The target was a PqqD family protein from an Elusimicrobiota bacterium.

Target sequence: MIYNQGMGYKPKKGLAHREIDGSVYIVDAAGSRLHRLNGTGSFIWKNLASGKTPGSIAAALRKEFEVSGEEASADTEDFIRELEKAGLVEEK

Starting nanobody, numbered sequentially: EVQLVESGGGLVQAGGSLRLFCAASGFLFGLYSMAWLRQAPGKRREWVALIDIFGNTEYADSVKDRFTISRDNAKNTVSLQMNSLKPEDTAIYFCARPSASGRFLWGQGTQVTVSS

This is the structural model for those sequences.
């Protein structure tokens, strides 16, 4: 299975999110839920919110967290899928 | 080099407690939900507990209120605290990383035996 790493994702419209002490918090209005992302997840979220592609995010993760390029890409794709399942991001 | 390694299993009397540990390496641990599964002799592998990327937890009905899953993202570990153990909890316990691609990663497992 080959994923298109050039596809864009962005925070879903209508979510409130902010960084507090290095962690991103997301208020999901539809579910009346508060989500807290850990440091690595917060890094990805901030890059998605600034318009970065999954491919460029994976490249940045290689520098930041000392992981292989292949694993960084797979981990990034898996995480974005989890955010999508949670209703926090959407394709664009 | 992607691995999950379970530890902490053993023999314990009914009513006792045991804590299992799982060490993860080779992937960005903090980006994944993590789970414990178990397989009793002659039975299918069954879900026990899950902790998601936000820290929310879910439990199988059979272990709810007795087992607690937790994670330490700084140490790349997930734990399962098992209290009030029963003979029916006897099983091999597996740490698992669910995958968005549909493939589980799991370790070799650790044996838990609860005697009457």
């Amino acid at each position: 299975m080959i994923y298109n790493q050039g596809m864009g994702y962005k925070p879903k419209k209508g979510l409130a999110h902010r960084e507090i002490d290095g962690s991103v918090y997301i208020v999901d209005a539809a579910g009346s839920r508060l989500h807290r992302l850990n440091g690595t997840g917060s890094f990805i979220w901030k890059n998605l919110a600034s318009g970065k592609t999954p491919g460029s995010i994976a490249a940045a993760l290689r520098k930041e967290f000392e992981v292989s390029g292949e694993e960084a890409s797979a981990d990034t794709e898996d995480f974005i899928r989890e955010l999508e399942k949670a209703g926090l991001v959407e394709e664009k | 080099e992607v691995q999950l390694v379970e530890s902490g299993g053993g023999l314990v009397q009914a009513g006792g407690s045991l804590r299992l540990f799982c060490a993860a390496s080779g992937f960005l641990f903090g980006l994944y939900s993590m789970a414990w599964l178990r397989q009793a002799p002659g039975k299918r592998r069954e879900w026990v507990a899950l902790i998601d990327i936000f820290g929310n937890t879910e439990y199988a009905d059979s272990v709810k209120d007795r087992f607690t899953i937790s994670r330490d993202n700084a140490k790349n570990t997930v734990s399962l605290q098992m209290n009030s153990l029963k003979p029916e909890d006897t099983a091999i316990y597996f740490c698992a990383r669910p995958s968005a691609s549909g493939r589980f990663l799991w370790g070799q497992g650790t044996q838990v035996t609860v005697s009457s």

All structures and binding effects here came from modelling, so they are plausible estimates and not measurements.

## Variant 1: S101→K

S101, in the binder's CDR3, only grazed the target's D78. With lysine there, the nanobody was predicted to bind more weakly than the starting design. No reliable complex emerged, leaving the cause unclear.

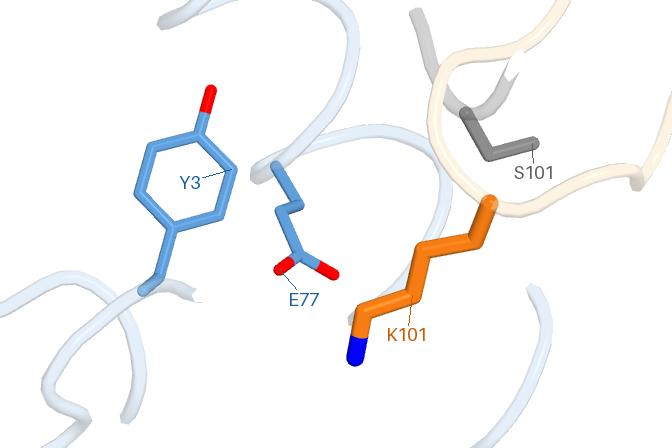
S101→K near target Y3 and E77, with the old side chain gray, the new one orange and target residues blue. In every panel, a dashed line is a polar contact in that particular model; a bond that most other predictions lack is treated as absent in the text.

## Variant 2: L28→M and R97→I

In the binder's CDR1, L28 lay against target L61, F65, V67 and D75, and its backbone hydrogen-bonded to D75. R97 in CDR3 formed a salt bridge with target E71.

Together the substitutions brought a large predicted loss, and the binder's placement became uncertain. Removing the charge pair or putting flexible methionine in the hydrophobic patch could each have contributed.

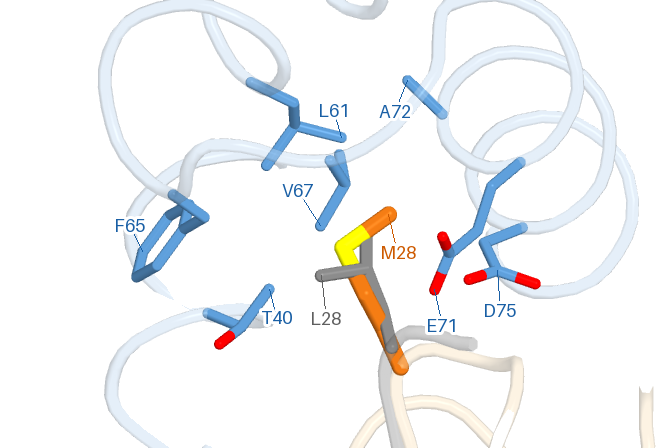
L28→M among target L61, F65, V67 and D75.

## Variant 3: G30→T

G30 in CDR1 made a backbone hydrogen bond to target N38. The threonine variant was predicted to bind more tightly and became the best design so far.

T30 itself only brushed target T40. Elsewhere, binder S33 and I53 reached target E82, and the A100 backbone bonded to D78, while F27 lost E71 and L28 lost D75. Replacing flexible glycine may have favored a different seating of the loop.

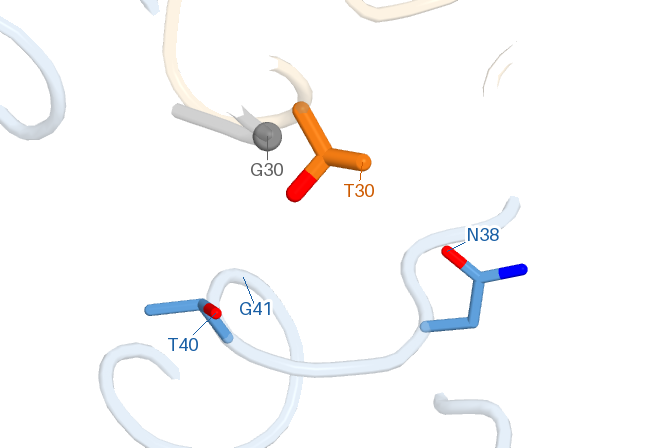
G30→T beside target N38, T40 and G41.

## Variant 4: L31→Y

L31 in CDR1 nestled among target T40, I44, D75 and F79. Tyrosine scored far below the best design so far and could not be placed with confidence. This largely hydrophobic pocket probably suited leucine better than a bulky ring.

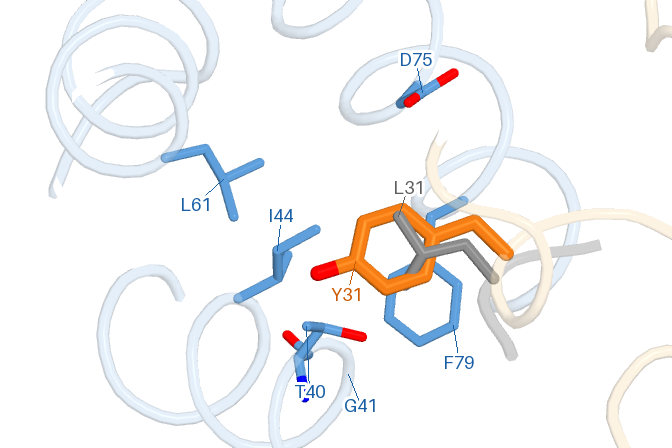
L31→Y amid target T40, I44, D75 and F79.

## Variant 5: L31→F and F54→Y

This variant put phenylalanine into the same L31 pocket and added a hydroxyl to F54, a CDR2 residue resting on target H35, R36, L37, A86 and L88. The predicted effect was strongly negative. No dependable binding geometry was found, and this pair alone could not show which substitution was responsible.

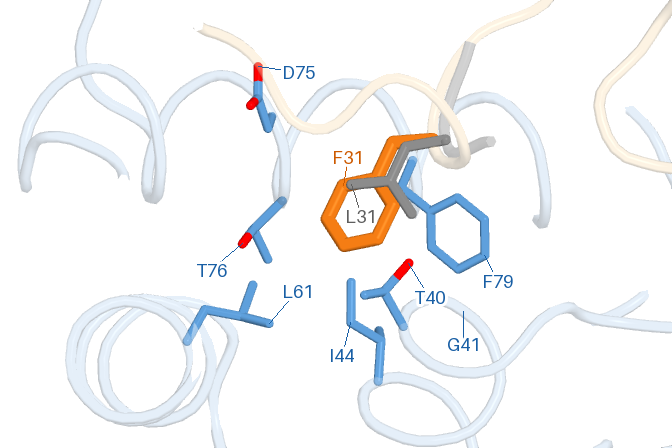
L31→F with target T40, I44, D75 and F79.

## Variant 6: L28→I

In the T30 design, binder L28 touched only target L61 and V67. Its isomer isoleucine gave a predicted gain and was carried forward with T30.

I28 kept both contacts, added F65, A72 and D75, and restored the backbone bond to D75. Binder F27 regained E71, T30 bonded to N38 through its backbone, and R103 paired with E71, although the contacts S33, I53 and A100 had gained with G30→T disappeared. Branching closer to the backbone seemed to fit this patch better.

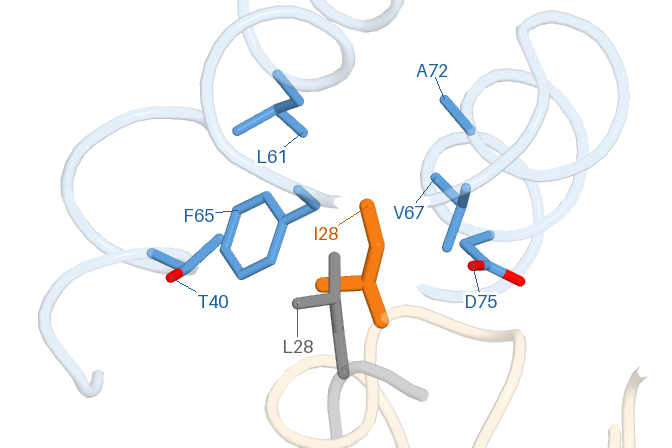
L28→I surrounded by target L61, F65, V67, A72 and D75.

## Variant 7: Y32→L

Y32 in CDR1 leaned on target D75 and D78 and hydrogen-bonded to both. With leucine, the nanobody was predicted to bind much more weakly. L32 still touched D78 but made neither bond, suggesting that a purely hydrophobic side chain was a poor partner for the two carboxylates.

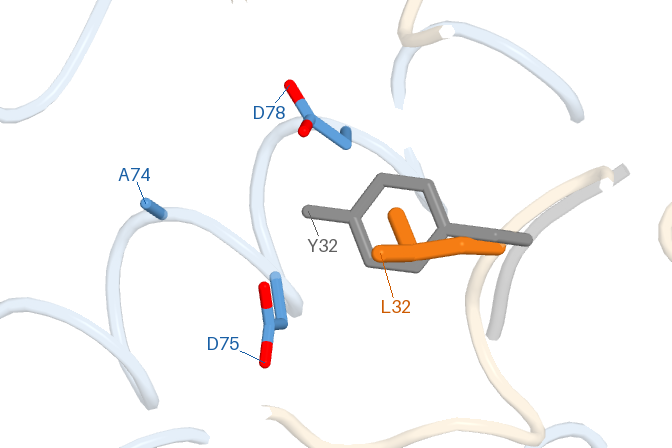
Y32→L next to target A74, D75 and D78.

## Variant 8: Y32→V

Valine was next to replace the tyrosine spanning target D75 and D78. It scored well below the best design so far, with no trustworthy model of the complex. Short and nonpolar, it presumably could replace neither the ring's reach nor its hydroxyl.

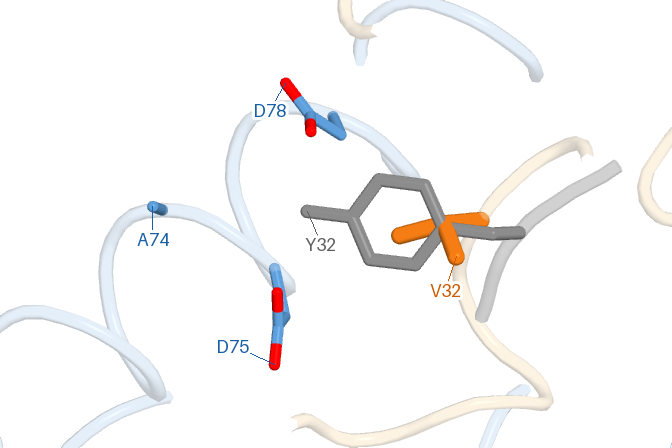
Y32→V near target A74, D75 and D78.

## Variant 9: T30→S and A100→L

Binder T30 held target N38 through its backbone, and A100 in CDR3 touched target R81. The double variant was predicted to bind more tightly, so S30 and L100 joined I28 in the best design so far.

S30 kept the backbone bond, while L100 extended across R81, E82 and K85. Leucine can cover the nonpolar stems of such long charged side chains. That offered a plausible explanation, though neither substitution was tried alone.

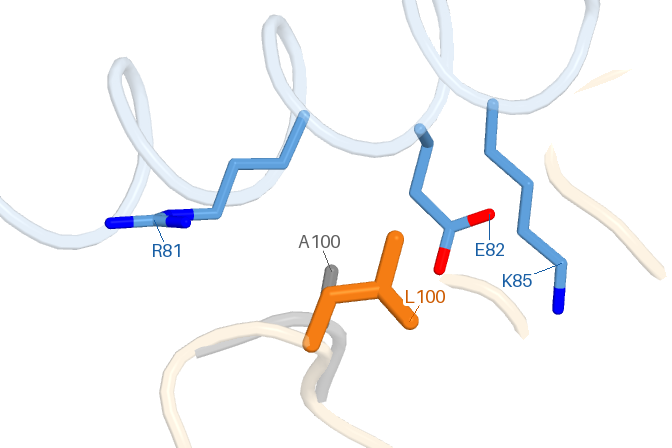
A100→L alongside target R81, E82 and K85.

## Variant 10: L31→F

Phenylalanine, now on its own, replaced the leucine held by target T40, I44, D75 and F79. The result was a large predicted loss.

F31 kept those neighbors and added L61 and T76, and binder S30 and S33 gained hydrogen bonds to N38 and E82, respectively. However, I28 lost L61 and F65, and F27 lost E71. The ring apparently won its contacts by crowding the neighboring anchor out of place.

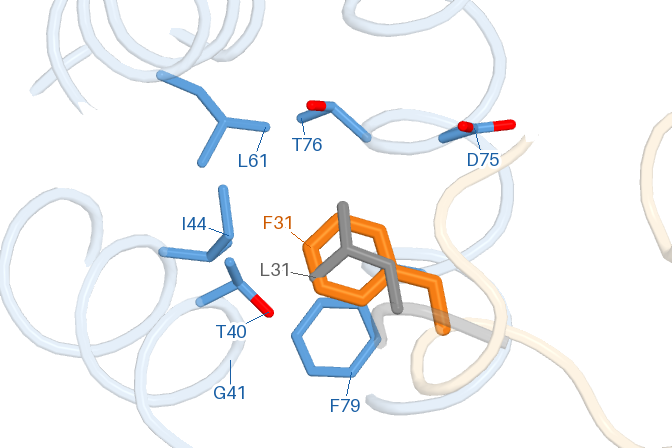
L31→F among target T40, I44, L61, T76 and F79.

## Variant 11: R103→V

R103 in CDR3 formed salt bridges with target E71, D75 and D78 and touched A74. The predicted effect of valine was sharply negative, and the binding orientation was no longer well defined. A short, uncharged residue likely left this acidic cluster without an important partner.

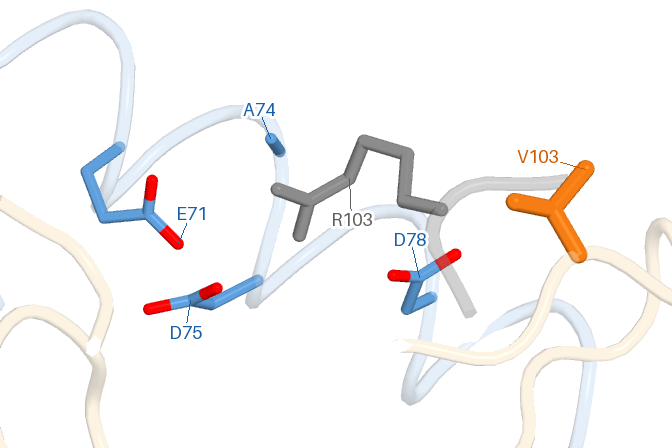
R103→V by target E71, A74, D75 and D78, with the variant overlaid on the earlier design's pose.

## Variant 12: S33→Y

S33 in CDR1 made only glancing contact with target E82. Tyrosine there was predicted to bind far more weakly. Y33 settled against E82, while binder S101 lost target R81. The ring may have nudged CDR3 aside, but these small changes did not explain so large a drop.

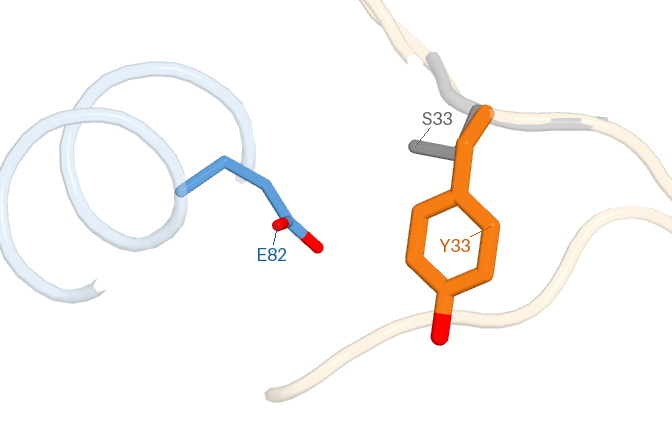
S33→Y beside target E82.

## Variant 13: I28→V and I53→Y

Binder I28 contacted target L61, F65, V67, A72 and D75, and I53 in CDR2 rested on F79. Shrinking the first and enlarging the second produced a steep predicted loss.

V28 no longer reached L61 or A72. Y53 kept F79, added L37 and N38, and hydrogen-bonded to N38. Binder V2 gained E71, but F54 lost L83 and S101 lost R81. Either an underfilled patch at position 28 or displacement by the tyrosine could have outweighed the new bonds.

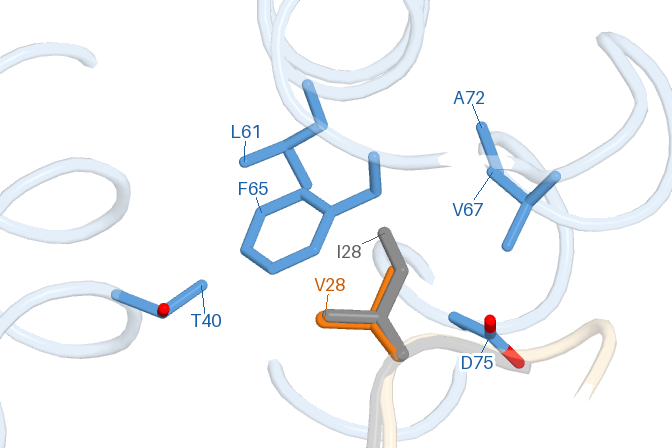
I28→V among target L61, F65, V67, A72 and D75.

## Variant 14: Y32→N

Asparagine replaced the tyrosine bonded to target D75 and D78. This variant scored below the best design so far, though by less than leucine or valine had.

N32 retained a hydrogen bond to D75 but lost D78. Binder V2 took over E71 from F27, and S101 lost R81. Keeping a hydrogen-bond donor probably softened the loss.

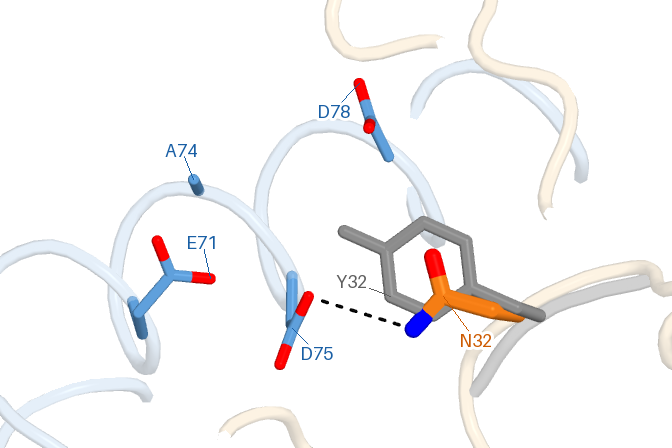
Y32→N near target E71, D75 and D78.

## Variant 15: F27→S and Y32→L

F27 in CDR1 lay against target E71, and Y32 engaged both D75 and D78. Without these two rings, the nanobody was predicted to bind much more weakly and had no convincing docked position. Y32→L had already been costly alone, so the part played by F27→S remained unknown.

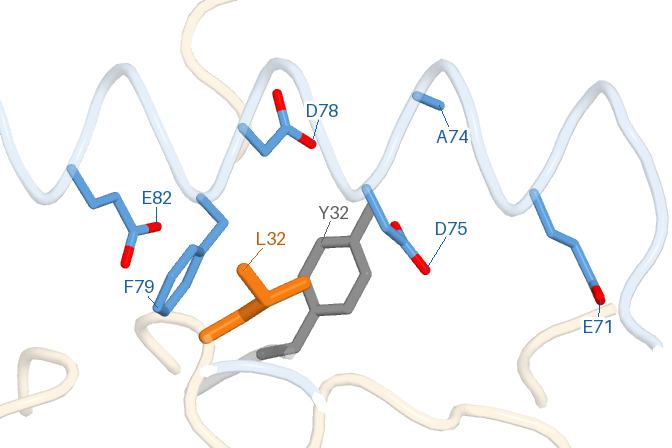
Y32→L with target D75, D78, F79 and E82.

## Variant 16: Y32→G

Glycine removed the side chain that bridged target D75 and D78. The predicted loss was large.

G32 made no lasting contact. Binder S33 bonded to E82 and R97 paired with D75, but F27 lost E71, I28 lost A72 and L100 lost K85. The tyrosine may therefore have helped position the surrounding loops too.

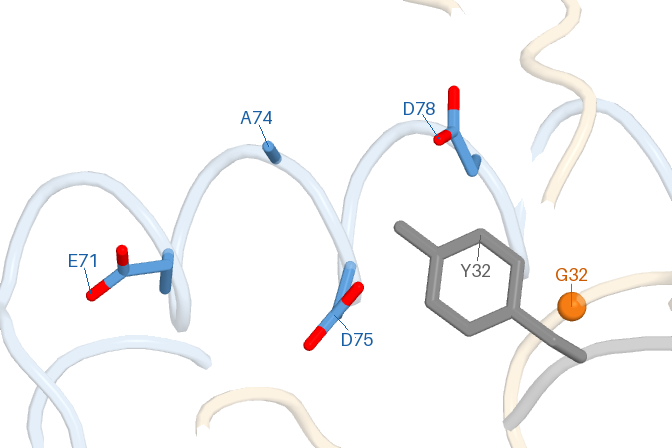
Y32→G near target A74, D75 and D78.

## The resulting design

The best design overall was variant 9, carrying L28→I, G30→S and A100→L. It was predicted to bind far more tightly than the starting nanobody, with a confidently modelled interface.

Final sequence: EVQLVESGGGLVQAGGSLRLFCAASGFIFSLYSMAWLRQAPGKRREWVALIDIFGNTEYADSVKDRFTISRDNAKNTVSLQMNSLKPEDTAIYFCARPSLSGRFLWGQGTQVTVSS

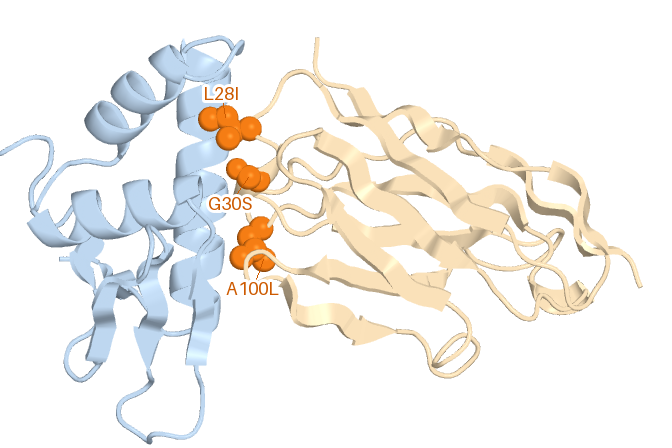
The final complex, with the target pale blue, the binder pale orange and side chains that differ from the start as orange spheres.

## What the target wanted

The predictions favored medium-sized aliphatic side chains in CDR1: isoleucine at binder position 28 against target L61, F65, V67 and A72, and leucine at 31 against T40, I44 and F79. Binder I53 and F54 extended this hydrophobic contact, though neither was varied alone.

At the target's acidic E71, D75 and D78, the predictions favored hydrogen-bond donors and positive charge, especially binder Y32 and R103, with R97, S99 and S101 also making polar contacts. Serine at 30 and leucine at 100, the latter lying across target R81, E82 and K85, were favored as a pair.

The modelled changes to avoid were aromatic rings at 31, tyrosine at 33, lysine at 101, valine at 103, and smaller or nonpolar replacements for Y32. New contacts at one position were not enough when established ones nearby were lost.